# Side-chain replacements in a nanobody against HRbin27_00914

The target is HRbin27_00914, a bacterial protein of the UPF0235 family, and the sequence used may represent one domain of it. Its binding site combines leucine-bearing helices with a stretch of strand and several polar loops. The binder is a nanobody of 123 residues. None of the binders described here has been made or assayed: their structures and binding effects are all predictions.

Target sequence: MSLQLTEHRDGSIEFWVHLQPRAARTELAGLRDGALVVRVQSPPVDGAANEALRRFLAELLHVPSRQIAITAGARCRRKRVRVAGVRASDLRQLTASDADD

Starting nanobody: QVQLVETGGGLVQAGGSLRLSCVASGGTSSIYFMGWFRQAPGKERDFVAGIFWASGNTYYQDSVKGRFTISRDNAKNTVYLQMNSLKPEDTAVYYCKATVIIRGGVIIARDVWGRGTLVTVSS

Folding the sequences together gives this model.
Amino acid sequence: MSLQLTEHRDGSIEFWVHLQPRAARTELAGLRDGALVVRVQSPPVDGAANEALRRFLAELLHVPSRQIAITAGARCRRKRVRVAGVRASDLRQLTASDADD
Amino acid sequence: QVQLVETGGGLVQAGGSLRLSCVASGGTSSIYFMGWFRQAPGKERDFVAGIFWASGNTYYQDSVKGRFTISRDNAKNTVYLQMNSLKPEDTAVYYCKATVIIRGGVIIARDVWGRGTLVTVSS
């Protein structure tokens, strides 16, 4: 299963994230059902977890955090994220398997 | 683990050119992104230019577009920053950064930084 992406005409890309708060460190944790799994150190307060997620993705993808929005699931662990300023190929490489060797 | 060594900094007059190099060593097959950041005295570290390793896609801060070019040599795990039409405001310590993706039971993204190389542009 690969990361499911929706590419919009304006060049932005949407995908699902399964967020795991209260982690020991903020990190990618794989892929599940086409959604990116992300662990964050923040407490389980939705606003803090959402901000931690946005900051993590902004640093990882090298875009300003304002180019990352949570467009659905703000109070859920399954969140819809929209990112501007990156290409689909670069997002897919986050979860590329060793089978591509 | 990945280690980064920058070279190529120095003193140059405004309008001049410099080429920075950053050599990655260690577990370099895990590199996802390499790029350049800079920090002027009293300022925060700012993104300059970067390249996504698998795709070769490049990205630039607006203030350097048309003047700076990032490139790579995959065989040597090296990224270059060609800096043309240098201005005094480009004076900074330039840092190489690599983002590595460590794959196992858990996928971890980790940033690695070089020690930096000083670029001074005199007017």

Residues are numbered sequentially along each chain, not by an antibody scheme. Each design is compared with its parent, the best design up to that point.

## The helical face and the CDR3 loop

The first design carries Y32F in CDR1, where the tyrosine lies against the target's D90, Q93 and L94 and hydrogen-bonds to the D90 backbone. It comes out ahead in the prediction and becomes the parent. The phenylalanine gives up that bond and rests on the target's L91, Q93 and L94, while the binder's I31 gains a backbone hydrogen bond to Q93. A plain ring probably suits these leucine-rich surroundings better than one bearing a hydroxyl.

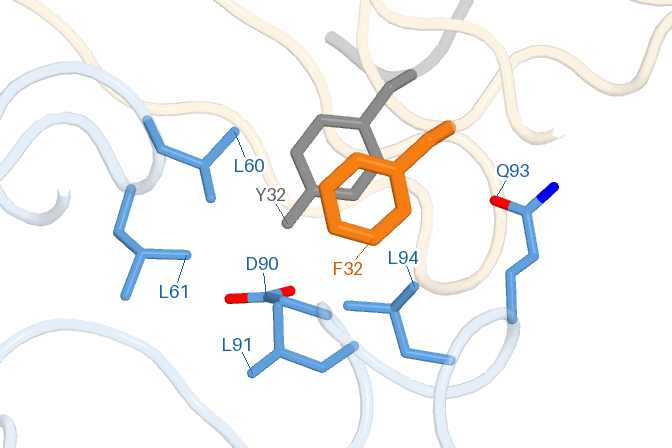
Y32F beside target residues D90, L91, Q93 and L94, with the old side chain gray, the new one orange and the target's residues blue. Each close-up shows one of several predicted models, with close polar atoms joined by dashes; only those that persist from model to model count as bonds in the text.

V106T replaces a CDR3 valine that touches the target's M1. Predicted affinity is higher, and the replacement is kept. The threonine has no persistent target contact, so the contacts do not explain the gain, although a polar side chain may be better suited to an exposed position.

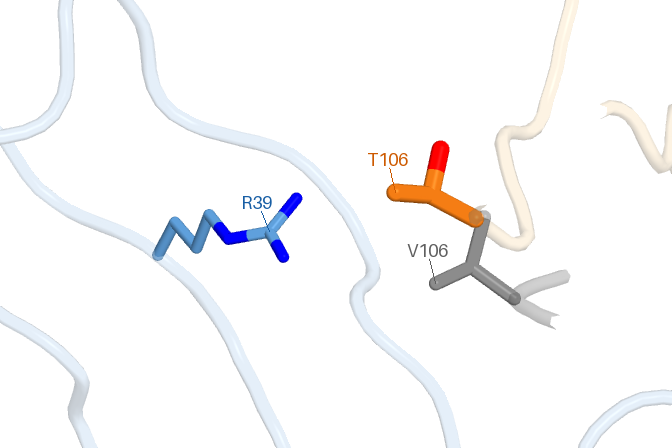
V106T near the target's R39, with the old binder laid onto the new pose.

F32R/I101M alters two residues that lie on the target's L94, with F32 also meeting Q93. The design falls far behind in the prediction. The pose shifts: R32 hydrogen-bonds to the backbone of the target's Q93 and A96 and forms a salt bridge with D98, while M101 only grazes L94, T95 and A96. The new polar bonds apparently cannot make up for the lost nonpolar cover, though neither replacement can be blamed individually.

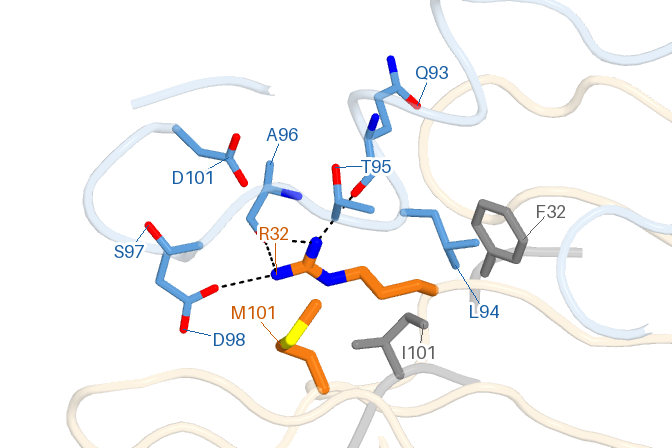
F32R/I101M with the target's Q93 to D98 and D101.

## Around the target's D90 and H62

In CDR2, N57 hydrogen-bonds to the target's S89 and D90. Its replacement by lysine, N57K, is expected to hurt badly. Both bonds disappear, as does the bond from the binder's Y59 to D90, and the lysine sits near the target's positively charged R87. Lost hydrogen bonds and charge repulsion probably both contribute.

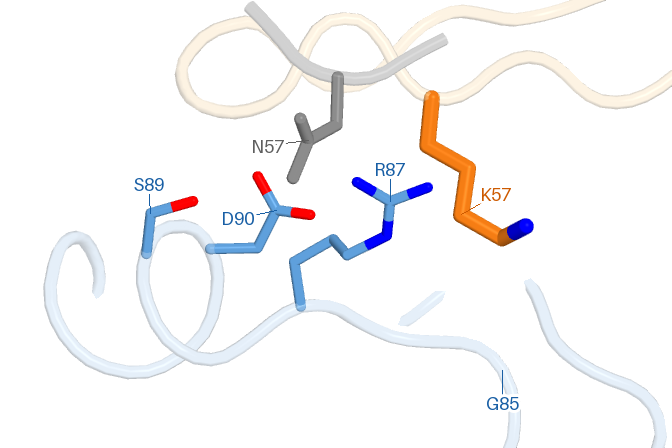
N57K with target residues G85, R87, S89 and D90.

F33K exchanges the CDR1 ring that rests on the target's H62 for a lysine. Predicted affinity is much lower. K33 reaches the backbone of the target's E59 and L60, and the binder's F47 and Y59 meet H62 instead, while F52 loses its contacts with H62 and V86. A flexible, charged chain seems a poor substitute for the ring in this setting.

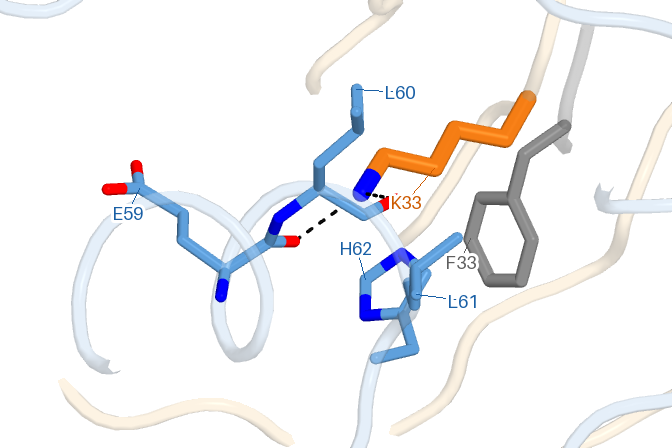
F33K beside the target's E59, L60, L61 and H62.

N57Q keeps the amide that bonds to the target's S89 and D90 but places it one carbon farther out. This design comes out far behind in the prediction. The glutamine bonds to the target's R87 instead of either original partner. Since no charge is introduced, the result suggests that the reach of asparagine matters in itself.

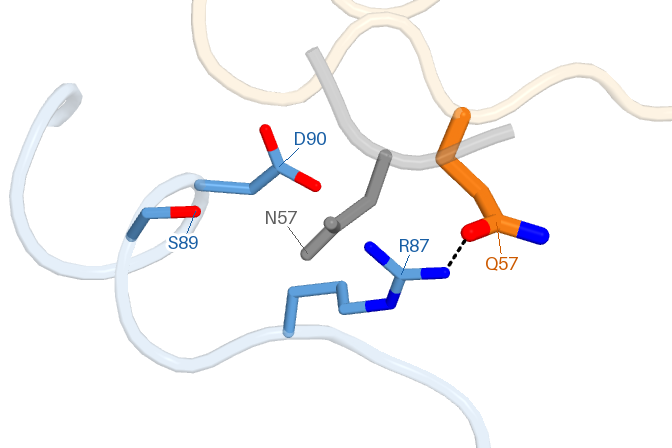
N57Q with target residues R87, S89 and D90.

The binder's Y59 both lies against the target's D90 and hydrogen-bonds to it. With Y59D, predicted affinity drops sharply. The complex cannot be modelled with confidence, so no new contacts can be assigned. Removing the ring and bringing a second carboxylate toward D90 are plausible causes.

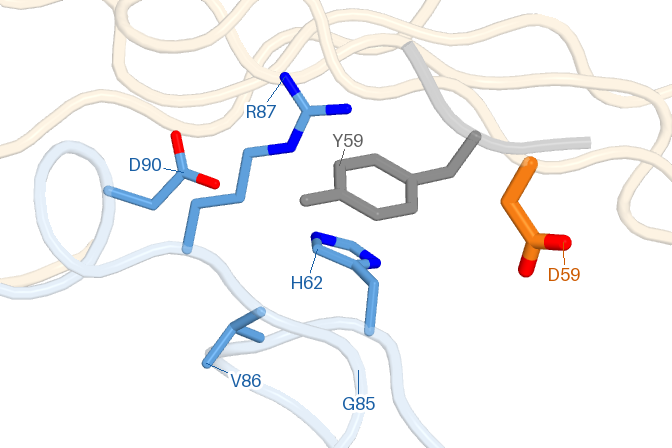
Y59D with the target's H62, G85, V86, R87 and D90.

## CDR3 and the target's L94

I101L/G105R changes an isoleucine that touches the target's L94 and a glycine with no lasting target contact. The pair is expected to help, and this design becomes the parent. L101 meets both Q93 and L94, whereas R105 finds no regular partner. Elsewhere, the binder's T106 gains a hydrogen bond to the target's E27, and Y59 gains one to the R87 backbone. Leucine may fit the helix surface better, but the two replacements are not tried separately and neither can take the credit.

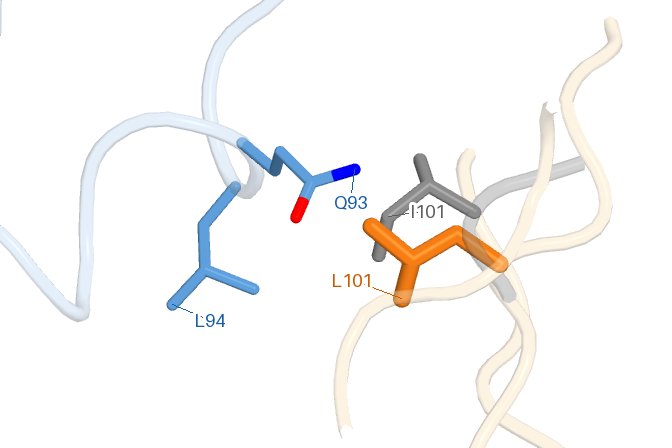
I101L against the target's Q93 and L94.

## The target's 59–62 and 85–90 segments

N57K/A109V replaces the asparagine that bonds to the target's S89 and D90 and touches R87, together with a CDR3 alanine that only brushes L60. The design comes out behind in the prediction. V109 settles against the target's F56 and L60, but K57 lacks the asparagine's bonds and again lies near R87. Given its earlier result alone, the lysine is the likelier cause.

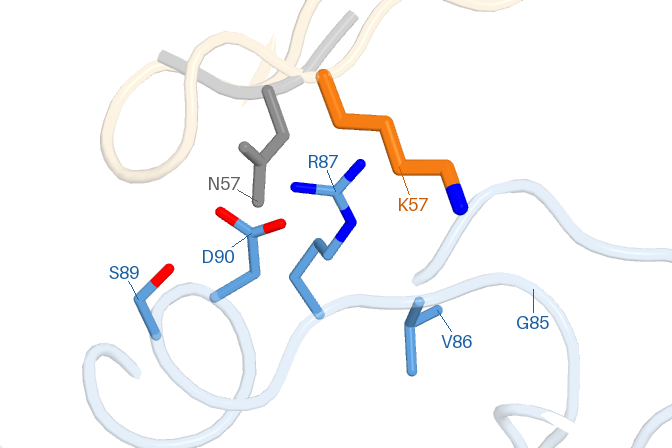
N57K among target residues G85, V86, R87, S89 and D90.

F33K is next made in the current parent, whose F33 still rests on the target's H62. It is expected to hurt considerably. The lysine bonds to the backbone of the target's E59 and L60, and the binder's K97 gains a salt bridge with E59, but CDR2 loses contacts with V86, S89 and Q93. The added polar interactions seem not to repay the disturbance.

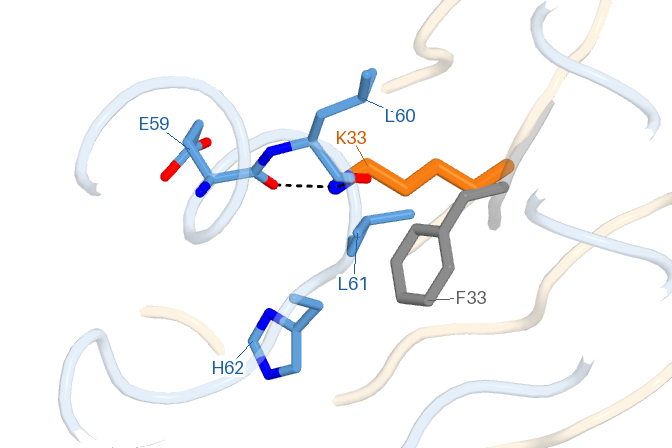
F33K with the target's E59 to H62.

F33K/N57L removes both the ring on the target's H62 and the amide bonded to S89 and D90. Predicted affinity is about the same, and the parent is retained. K33 again bonds to the backbone of the target's E59 and L60, while L57 lies on V86 and R87. Because F33K alone is so costly in the prediction, the leucine appears to offset it, though the contacts do not show how.

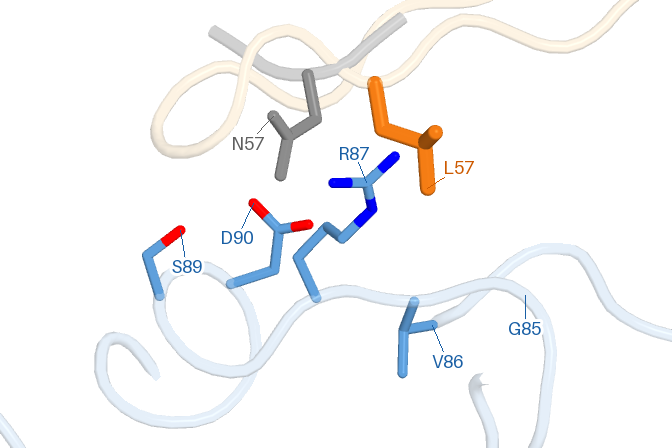
N57L with the target's G85, V86, R87, S89 and D90.

N57K on its own, now in the current parent, takes away the asparagine that touches the target's R87 and bonds to S89 and D90. The prediction places it far behind. The lysine lies against the target's G85 and R87, once more close to a like charge. A new backbone hydrogen bond between the binder's S55 and D90 apparently does not compensate.

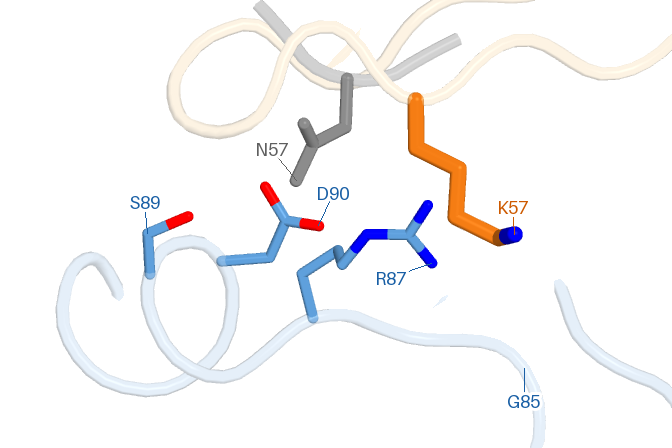
N57K beside target residues G85, R87, S89 and D90.

## CDR1 and the target's leucines

I31M changes a residue whose backbone hydrogen-bonds to the target's Q93. Predicted affinity is essentially unchanged, and the replacement is not carried forward. Methionine keeps the same bond, which probably depends little on the side chain.

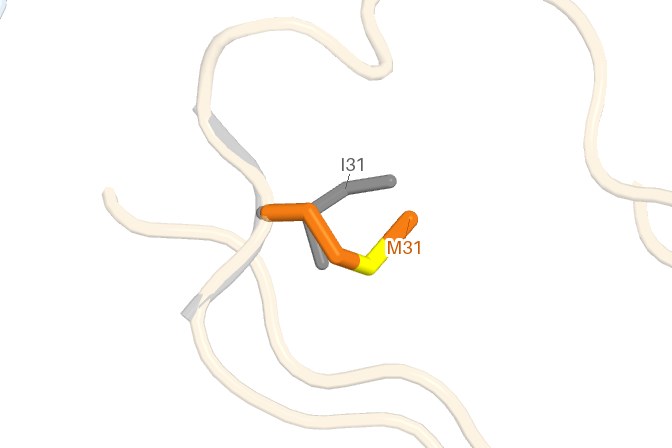
I31M, with no target residue close enough to be drawn.

F32Y restores the hydroxyl to a ring that now lies among the target's L60, L61, Q93 and L94. Predicted affinity is far lower. The tyrosine recovers its bond to the D90 backbone but no longer touches L60 or L61, and the binder's F52 loses contact with V86. Satisfying the hydroxyl seems to draw the ring away from the leucines, in agreement with the first design.

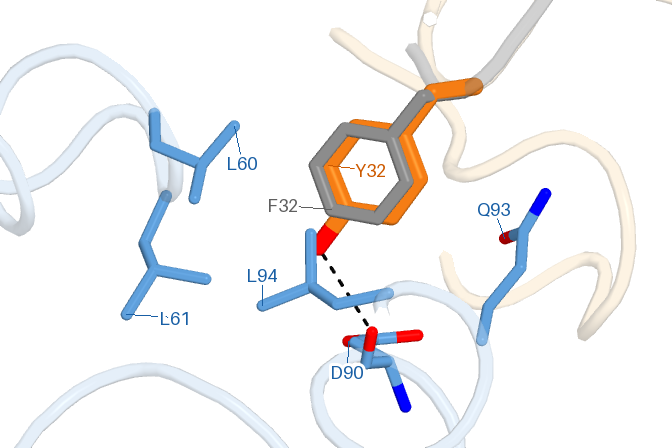
F32Y with target residues L60, L61, D90, Q93 and L94.

F32Y/T99F combines the same change to that ring with replacement of a CDR3 threonine that hydrogen-bonds to the target's H62. Together they are expected to hurt severely. No reliable pose emerges. Phenylalanine cannot make the threonine's bond and may crowd H62, but F32Y is already costly in the prediction, so the effect of T99F remains unresolved.

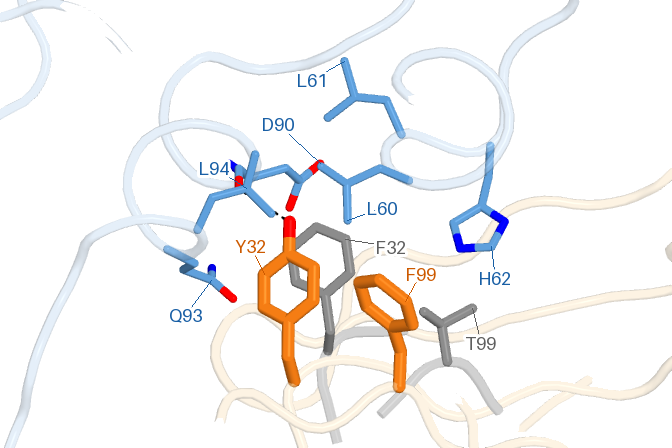
F32Y/T99F with the target's L60, L61, H62, D90, Q93 and L94.

## Beside the target's L60 and R87

A109V alone enlarges the alanine that just reaches the target's L60. The design comes out level in the prediction and is not adopted. Valine touches the target's F56 and L60, while the binder's A54 loses a backbone hydrogen bond to Q93, so gain and loss may cancel. This supports the view that lysine causes the decline of N57K/A109V.

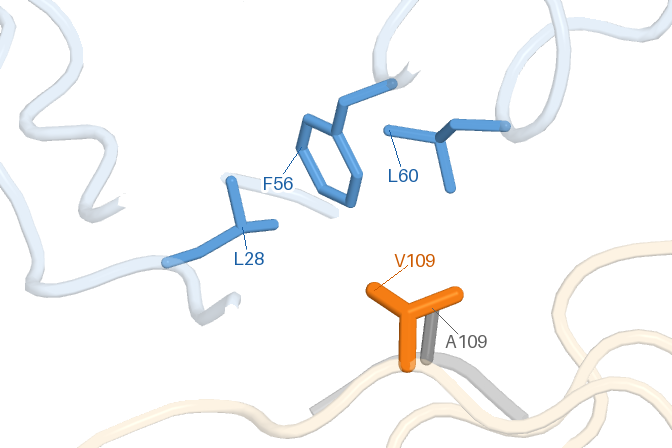
A109V near the target's L28, F56 and L60.

N57L alone puts a nonpolar side chain in place of the amide bonded to the target's S89 and D90. Predicted affinity is much lower. Leucine rests on the target's V86 and R87 but, like lysine and glutamine, forfeits both bonds, which is the likely shared cause. F33K and N57L are thus each expected to hurt alone yet come out level together, so their effects cannot simply be added.

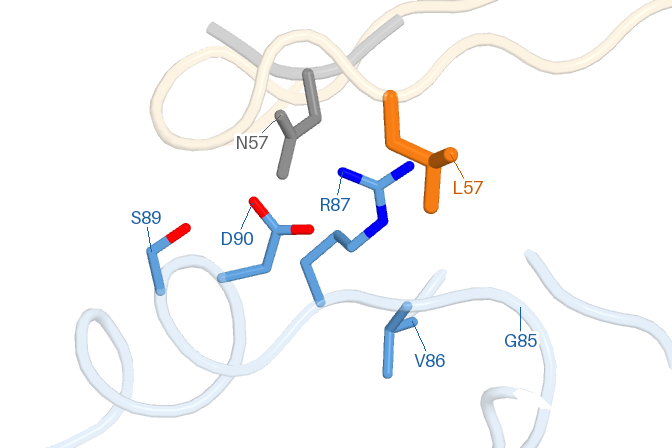
N57L beside target residues G85, V86, R87, S89 and D90.

## What the target asks of a binder

The best design carries Y32F/I101L/G105R/V106T. It comes out far ahead of the starting nanobody in the prediction, and its interface is modelled with confidence.

Final nanobody: QVQLVETGGGLVQAGGSLRLSCVASGGTSSIFFMGWFRQAPGKERDFVAGIFWASGNTYYQDSVKGRFTISRDNAKNTVYLQMNSLKPEDTAVYYCKATVLIRGRTIIARDVWGRGTLVTVSS

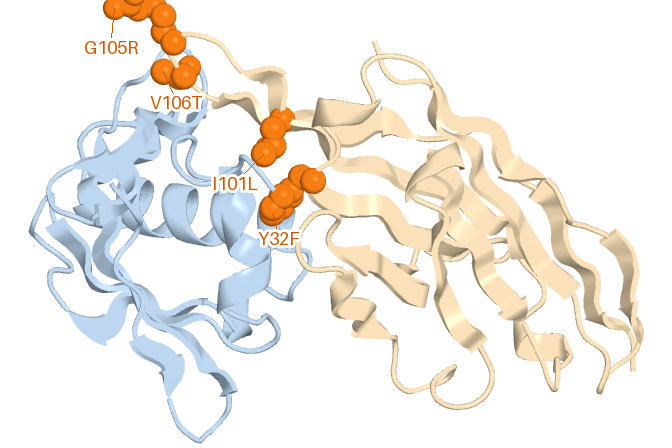
The whole final complex, with the target pale blue, the binder pale orange and the side chains that differ from the start as orange spheres.

The predictions favor nonpolar cover for the target's L60, L61 and L94. Phenylalanine at binder position 32 supplies it, joined by F52 on L61 and by L101, adopted together with R105, on L94. Around the target's D90 they favor well-placed neutral hydrogen-bonding groups: the binder's S55, N57 and Y59 all bond to it, and the short asparagine also reaches S89. The target's H62 is met by the ring of F33, the hydroxyl of T99 and the side chain of K97. At the strand, T106 bonds to the target's E27 and I107 pairs backbone to backbone with L28. Positions 31 and 109 tolerate the nonpolar alternatives tried, without predicted gain.

The predictions argue against a hydroxyl on the ring at binder position 32, an acid at 59, and lone replacements of F33 by lysine or of N57 by a longer, charged or nonpolar residue. Overall, they favor keeping the leucine packing and the D90 network intact over adding hydrogen bonds or salt bridges at their expense.